# Designing a minibinder for FliT

The target is the flagellar protein FliT from Larsenimonas rhizosphaerae.

Target sequence: MNDVEKSYQALVRITNSVLDAADNEDMERLAALRTQHDDAIQAVKAADEAAGTDAEFPDKARVLAFLIAKNEQIAVLLNQNKDHLTRESTRQQQQGKAQKAYLSQSI

Starting binder: DEKKLEKLKDYFLEILAILVFIGSKENGITDEDAAKIAKKLLKKTVGSDESEEHIDEKVDKVFEKNKKKFEEERAKKKKKK

Predicted starting complex, target first:
Amino acid sequence: MNDVEKSYQALVRITNSVLDAADNEDMERLAALRTQHDDAIQAVKAADEAAGTDAEFPDKARVLAFLIAKNEQIAVLLNQNKDHLTRESTRQQQQGKAQKAYLSQSI
Amino acid sequence: DEKKLEKLKDYFLEILAILVFIGSKENGITDEDAAKIAKKLLKKTVGSDESEEHIDEKVDKVFEKNKKKFEEERAKKKKKK
């Protein structure tokens, strides 16, 4: 595995750890993981700059899409800390509404 | 702590813009089009919690900083070769 692939795999691992901490609302762990995440981001940027477009990384587009999606999920969770509970309640209300319509036809 | 949460949110919004910038280089998308993509993505993420002008400025700063650094590093490599 070349240096570019290694840097992206490390970023994937730390991104998954950050997402897990965000999902559990573990602010202390998030703060600690942010430093590692920033280091991984800087390593990715340095590796891309050093290799340019000539690096053999056939999965790069797929890994970038994964990283964008996961970091979006992290940002959503952080933006919606209070709204996480509100979104859960709204989802239950929408499910209940659909169940009521279905049950009314069955009963 | 709301202040810590705000700083973490700002960090990951910046990271999201950086990843879009990197992806633009991979896919041959212009910096201008990539910035539009990043602005749309960040606005979707924060909704109405932040002004669109603030998000636009954040993305523009991230792209300008990374573009400048990217060009400097390529110039250094050409000089060393």

All structures and binding effects here are computed predictions, not measurements.

## The first helix and its flanks

In the binder, Ile15 sits against target His37 and Ile41, Thr45 against target Ala75, Val76 and Asn79, and Lys77 against target Glu49 and Ala50. What verdict would you give Ile15→Tyr, Thr45→Met and Lys77→Arg?

Prediction: Very unfavourable; binding drops sharply. No reliable complex emerges to explain why, though tyrosine may fit poorly at position 15. The starting design remains the reference, the best so far.

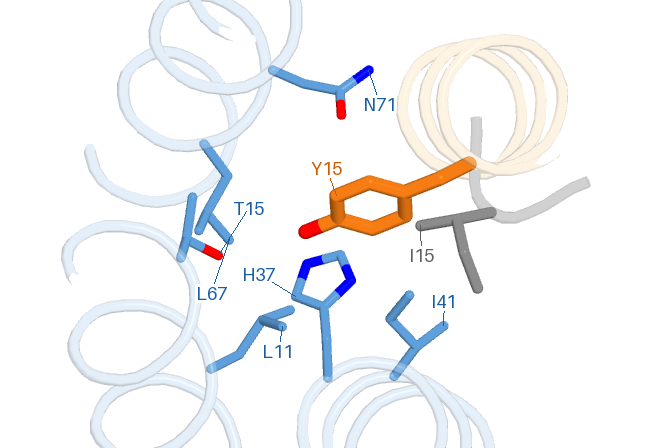
Ile15→Tyr near target His37 and Ile41, with the old side chain gray, the new one orange and target residues blue. Here and below, any dashes link polar atoms that lie close in one sampled model; only those that persist from model to model count as bonds in the text.

Binder Leu16 touches target Ile68, Asn71 and Glu72, binder Glu26 forms a salt bridge with target Lys60, and binder Lys69 lies near target Lys45. How do Leu16→Ile, Glu26→Asp and Lys69→Phe change affinity?

Prediction: They probably raise it, and this variant becomes the reference. Ile16 gives up the Ile68 contact, Asp26 keeps the bridge, and Phe69 rests against Lys45. Replacing charge repulsion with packing plausibly helps, though no mutation is tested alone.

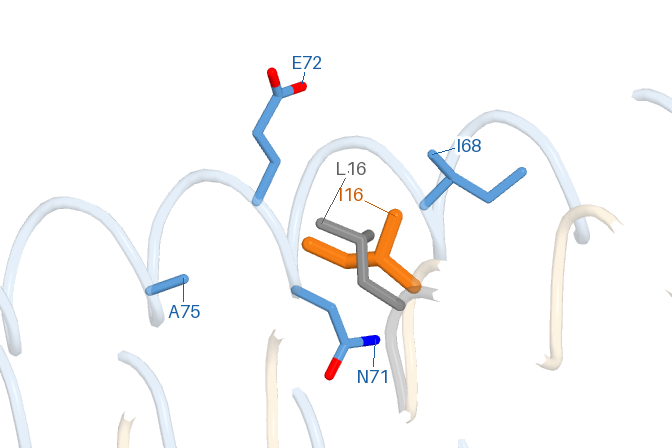
Leu16→Ile beside target Ile68, Asn71 and Glu72.

Binder Glu2 grazes target Lys82, Leu5 meets target Met27, Asn81 and Lys82, and Phe12 nestles among target Val18, His37, Ile74 and Leu78. Do Glu2→Lys, Leu5→Val and Phe12→Met favour binding or disfavour it?

Prediction: They disfavour it, so the reference stands. Lys2 finds no lasting partner, Val5 touches Met27 and Leu78, and Met12 loses Val18 and Leu78 while gaining target Asn71 and Ala75. A flexible chain may fill this pocket less well than a ring.

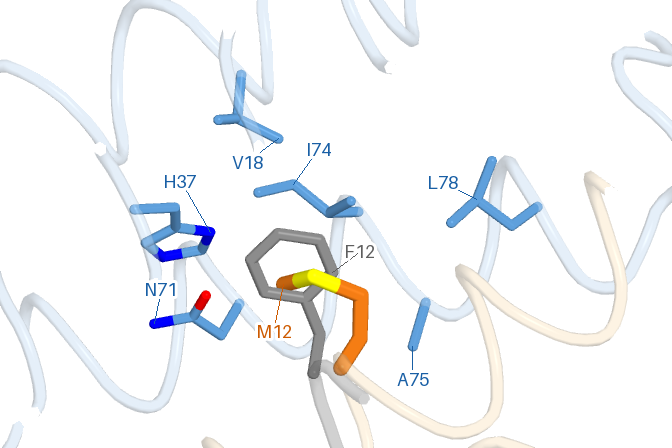
Phe12→Met among target Val18, His37, Ile74 and Leu78.

Binder Leu19 lies on target Leu64, Leu67 and Ile68, while Asp26 pairs with target Lys60. What is your verdict on Leu19→Phe and Asp26→Glu?

Prediction: Strongly unfavourable, with no dependable binding arrangement; neither is kept. Glutamate already worked at position 26 in the starting model, so crowding by Phe19 is the likelier cause.

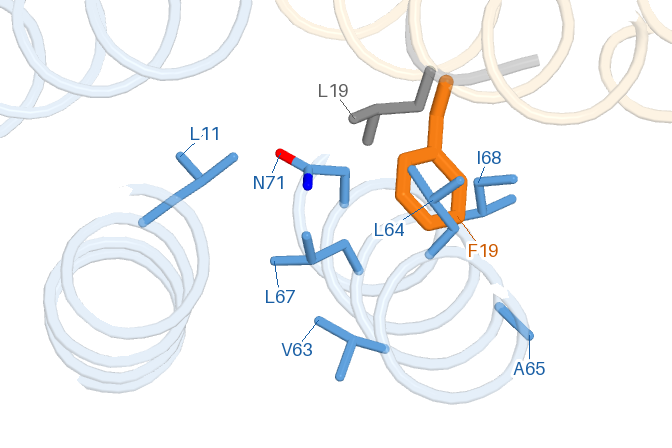
Leu19→Phe near target Leu64, Leu67 and Ile68, with the variant overlaid on the earlier design's pose.

Binder Ile15 contacts target His37, Ile41 and Asn71, while Val20 and Arg74 only brush target Ile68 and Glu49, respectively. What do Ile15→Leu, Val20→Lys and Arg74→Leu do to affinity?

Prediction: They probably lower it greatly, and are dropped. The binder's placement is too uncertain to read contacts. Position 15 may be sensitive to shape, or lysine may be unwelcome beside nonpolar Ile68.

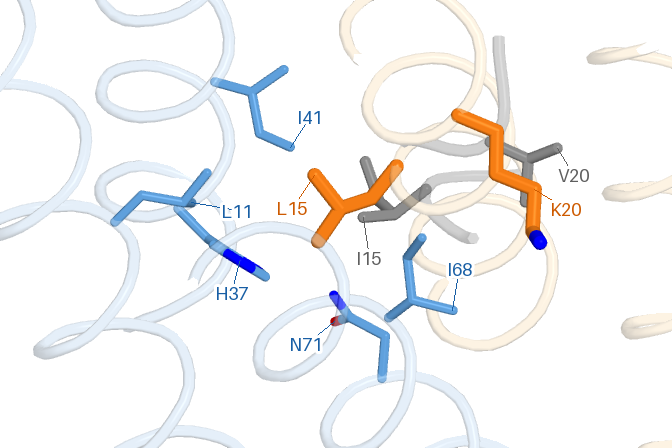
Ile15→Leu and Val20→Lys near target His37, Ile41 and Ile68.

## Polar contacts and the edges of the interface

Binder Lys9 hydrogen-bonds to target Asn79, and Lys44 skims target Glu72. Is binding favoured by Lys9→Glu and Lys44→Met?

Prediction: It is disfavoured, and the reference holds. Glu9 keeps the hydrogen bond and adds a salt bridge to target Lys82, while Met44 reaches target Lys97. However, binder Asp49 loses its bond to Asn79, which may offset those gains.

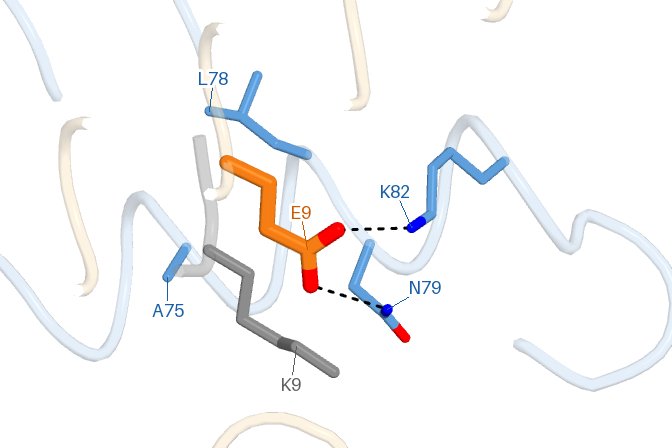
Lys9→Glu beside target Asn79 and Lys82.

Binder Asp1 has no regular partner, loop residue Asp49 hydrogen-bonds to target Asn79, and Glu73 on the third helix touches target Glu49. How would you judge Asp1→Ser, Asp49→Asn and Glu73→Tyr?

Prediction: Favourable; binding goes up, giving a new reference. Ser1 stays free, and Asn49 keeps the bond while fitting against Asn79. Tyr73 leans on target Asp48 and hydrogen-bonds to target Lys60. A polar ring may suit this acidic patch better than another acid, though the credit cannot be divided.

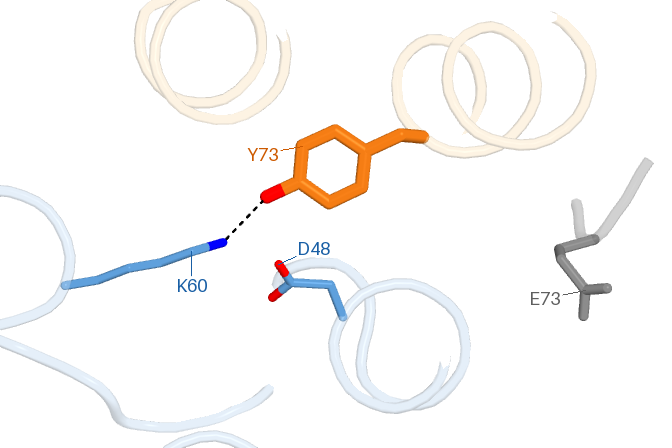
Glu73→Tyr near target Asp48 and Lys60, with the old binder overlaid on the new pose.

Binder Glu2 grazes target Thr86, Phe12 occupies its pocket, and Lys76 touches target Gly52 and hydrogen-bonds to the backbone of target Glu49. How does affinity respond to Glu2→Asn, Phe12→Met and Lys76→Met?

Prediction: It probably falls, so none is kept. Asn2 and Met76 make no lasting contact, and Met12 lets go of target Val18, His37 and Leu78. Poorer pocket filling and the lost hydrogen bond could both contribute.

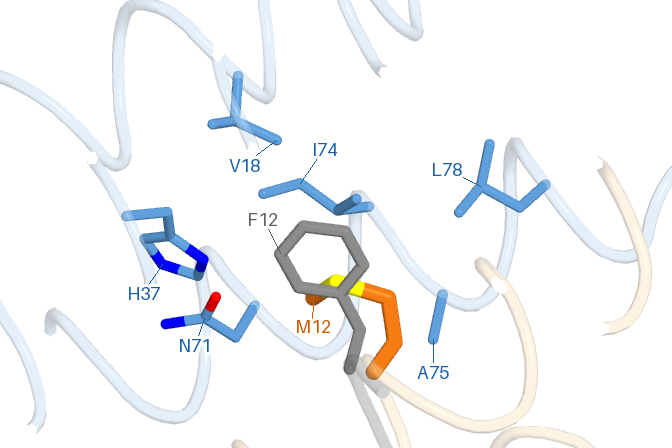
Phe12→Met among target Val18, His37, Ile74 and Leu78.

Binder Lys9 bonds to target Asn79 and lies near the positive target Lys82, while Gly23 scarcely reaches target Leu64. Do Lys9→Leu and Gly23→Leu help binding or hinder it?

Prediction: They help, and the variant becomes the reference. Leu9 trades the hydrogen bond for packing against target Ala75, Leu78 and Asn79, and Leu23 covers target Ala61 and Leu64. The pair probably buries more nonpolar surface while relieving repulsion.

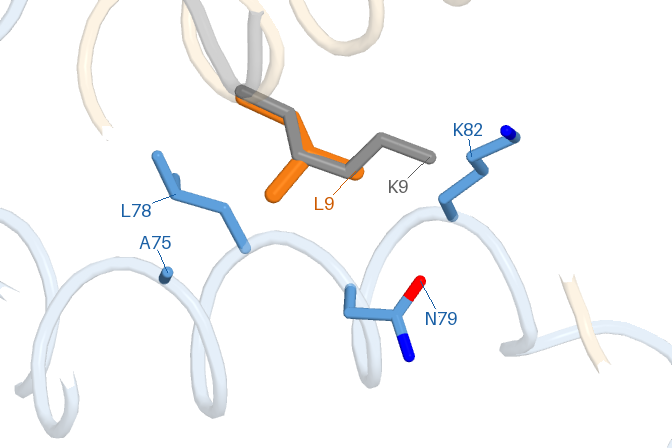
Lys9→Leu beside target Ala75, Leu78, Asn79 and Lys82.

## Side-chain fit along the helices

Binder Ile16 meets target Asn71 and Glu72, Ile22 meets target Leu64, and Lys61 has no steady partner. What verdict do Ile16→Leu, Ile22→Leu and Lys61→Glu earn?

Prediction: Very unfavourable; binding falls steeply, and the reference stays. Leu16 adds target Ile68 as binder Val20 loses it, Leu22 still touches Leu64, and Glu61 remains free. These modest shifts do not explain so large a drop.

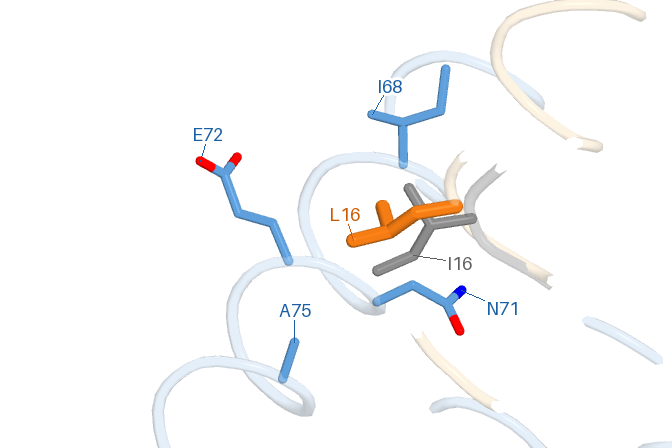
Ile16→Leu beside target Ile68, Asn71 and Glu72.

Binder Leu23 covers target Ala61 and Leu64, while Glu6 and Lys77 lightly touch target Lys82 and Gly52, respectively. How do Glu6→Asn, Leu23→Met and Lys77→Arg change affinity?

Prediction: They probably lower it, and are set aside. Asn6 hydrogen-bonds to Lys82, Arg77 grazes target Thr53, and Met23 swaps Ala61 for target Ile68. Leucine may fit the Ala61 patch better, or the lost negative charge near Lys82 may matter.

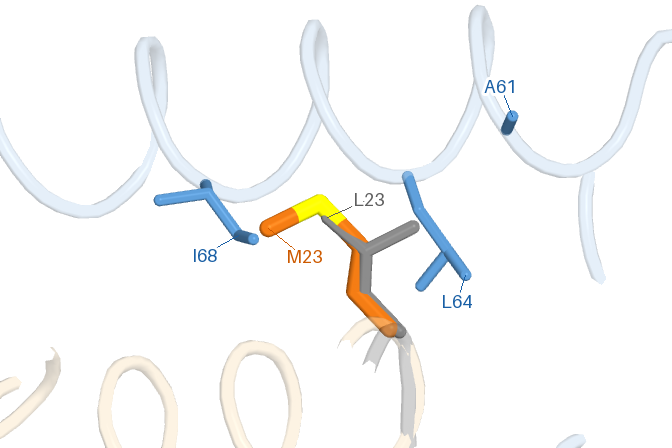
Leu23→Met near target Ala61, Leu64 and Ile68.

Binder Leu5 contacts target Met27, Leu78, Asn81 and Lys82, and Leu13 skims target Ala75. Binder Thr45 touches that alanine and hydrogen-bonds to target Glu72. Do Leu5→Pro, Leu13→Glu and Thr45→Phe favour binding?

Prediction: They disfavour it, leaving the reference unchanged. Pro5 retains only Met27 and Lys82, and Glu13 has no steady contact. Phe45 lies against Glu72 and target Val76 without the hydrogen bond. Proline may also unsettle the first helix.

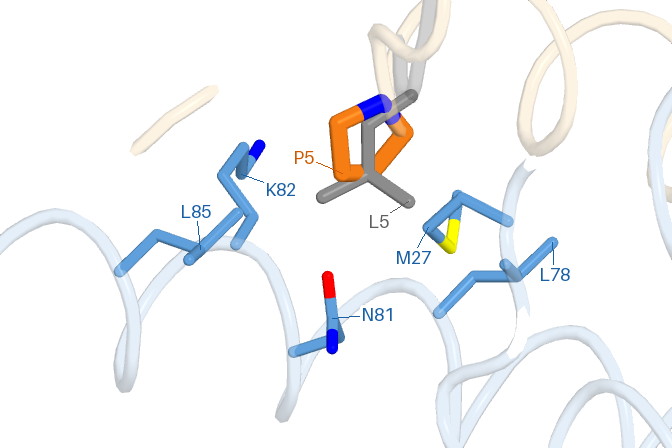
Leu5→Pro near target Met27, Leu78, Asn81 and Lys82.

Binder Tyr11 lies along target Arg34, His37 and Asp38, hydrogen-bonding to His37 and the Asp38 backbone. Binder Tyr73 engages target Asp48 and Lys60, and Lys77 brushes target Gly52. How would you judge Tyr11→Lys, Tyr73→Arg and Lys77→Ile?

Prediction: Strongly unfavourable; binding plunges, and all are discarded. Lys11 makes only a salt bridge to Asp38, Arg73 shifts to target Glu49, and Ile77 finds no partner. One charge pair probably cannot replace the packing and hydrogen bonds of two tyrosines.

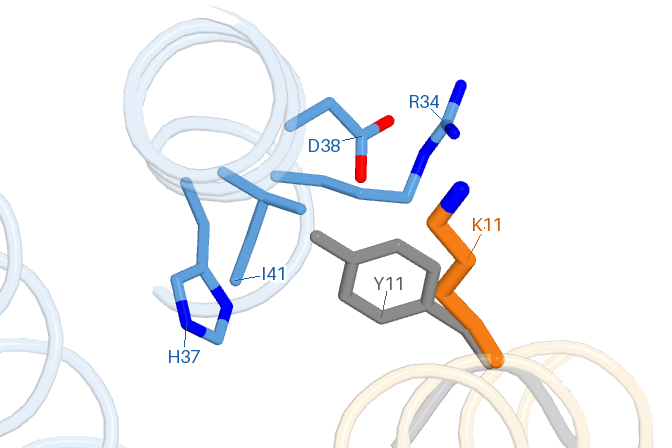
Tyr11→Lys beside target Arg34, His37 and Asp38.

Binder Glu2 has no steady contact in the reference, and Ile16 meets target Asn71 and Glu72. What happens to affinity with Glu2→Ala and Ile16→Leu?

Prediction: It probably falls, so the reference stands. Ala2 only grazes the target. Leu16 again gains target Ile68 as binder Val20 loses it, and binder Thr45 loses its bond to Glu72. Isoleucine may accommodate its neighbours better.

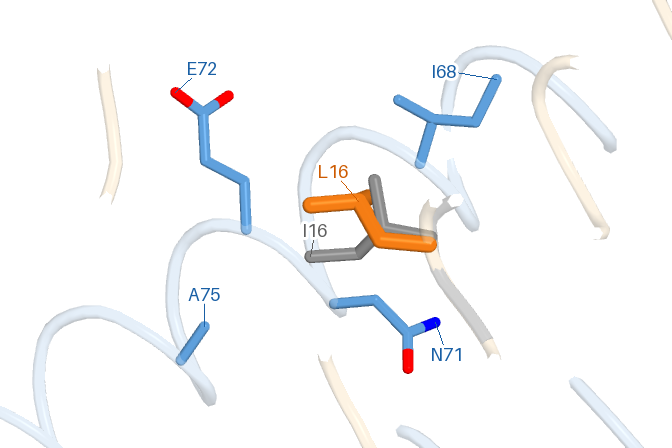
Ile16→Leu beside target Ile68, Asn71 and Glu72.

Binder Ile15 sits on target His37 and Ile41, Thr45 engages target Glu72 and Ala75, and Phe69 rests on target Lys45. Is binding favoured or disfavoured by Ile15→Thr, Thr45→Asn and Phe69→Gly?

Prediction: Heavily disfavoured; none is carried forward. Thr15 keeps both partners, and Asn45 keeps its own while adding a backbone hydrogen bond to target Asn79. Gly69 leaves Lys45, and binder Asn49 loses its bond to Asn79. Reduced nonpolar packing and a looser third helix are plausible causes.

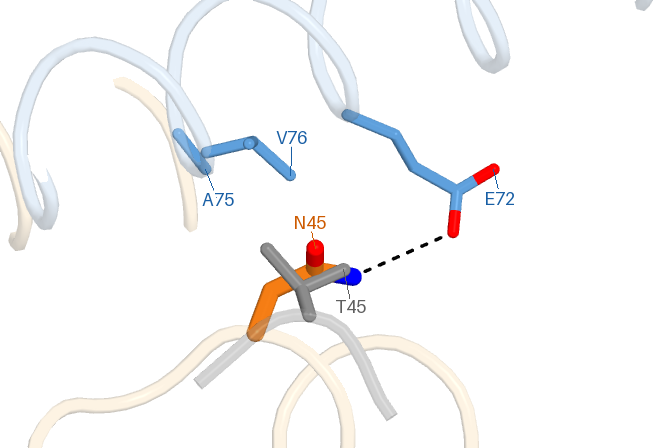
Thr45→Asn near target Glu72, Ala75 and Val76.

Binder Phe12 sits among target Val18, His37, Ile74 and Leu78, and Ile22 touches target Leu64. What verdict would you give Phe12→Met and Ile22→Leu?

Prediction: Very unfavourable; binding drops sharply, and the reference holds. Met12 again loses Val18 and Leu78, and binder Leu9 also leaves Leu78, suggesting a loosened core. Leu22 keeps Leu64, yet both variants carrying it fare very poorly, hinting at a cost its contacts do not reveal.

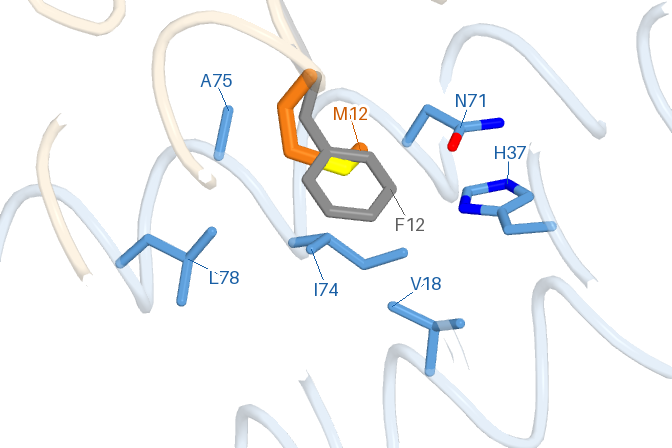
Phe12→Met among target Val18, His37, Ile74 and Leu78.

## The rim near target Lys82

Binder Glu6 and Glu50 both brush target Lys82, while Lys78 has no regular partner. How do Glu6→His, Glu50→Gly and Lys78→Arg change affinity?

Prediction: They probably lower it, and are not kept. His6 still grazes Lys82, while Gly50 and Arg78 make no lasting contact. Binder Asn49 loses its bond to target Asn79, perhaps because glycine loosens the loop. Removing two acids near Lys82 may also weaken attraction.

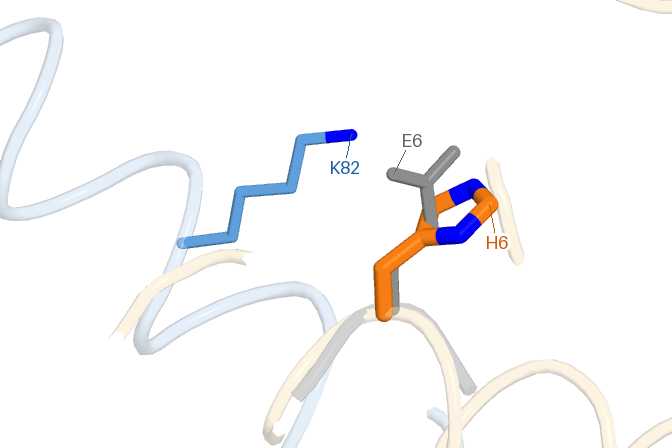
Glu6→His beside target Lys82.

## The whole interface

The best design carries Asp1→Ser, Lys9→Leu, Leu16→Ile, Gly23→Leu, Glu26→Asp, Asp49→Asn, Lys69→Phe and Glu73→Tyr. It is predicted to bind far better than the starting design, with a confidently modelled interface.

Final binder: SEKKLEKLLDYFLEIIAILVFILSKDNGITDEDAAKIAKKLLKKTVGSNESEEHIDEKVDKVFEKNKKFFEEYRAKKKKKK

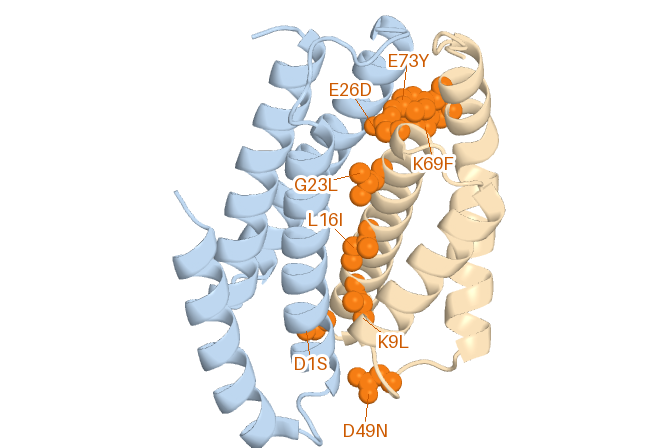
The final complex, with the target pale blue, the binder pale orange and side chains that differ from the start as orange spheres.

What does FliT want from a binder? Because mutations came in groups, each preference is an inference, but the predictions favour a largely nonpolar face on the first helix. Binder Leu5, Leu9 and Phe12 gather around target Leu78, with the ring reaching target Val18 and Ile74. Binder Ile15 meets target His37 and Ile41, and Ile16 meets target Asn71 and Glu72. Binder Leu19, Val20, Ile22 and Leu23 cover the stretch from target Ala61 to Ile68.

Around this core, the predictions favour Tyr11 beside target His37 and Asp38, an acid at position 26 for target Lys60, and hydrogen bonds from Thr45 and Asn49 to target Glu72 and Asn79. On the third helix they favour aromatic rings, Phe69 and Tyr73, over charges that match nearby target residues.

They argue against methionine at binder position 12, phenylalanine at 19, proline at 5 and glycine at 50 or 69, and against trading the tyrosines for charged residues. Even swapping isoleucine for leucine at 15, 16 or 22 accompanies weaker predicted binding, and a new salt bridge is no assurance of a gain.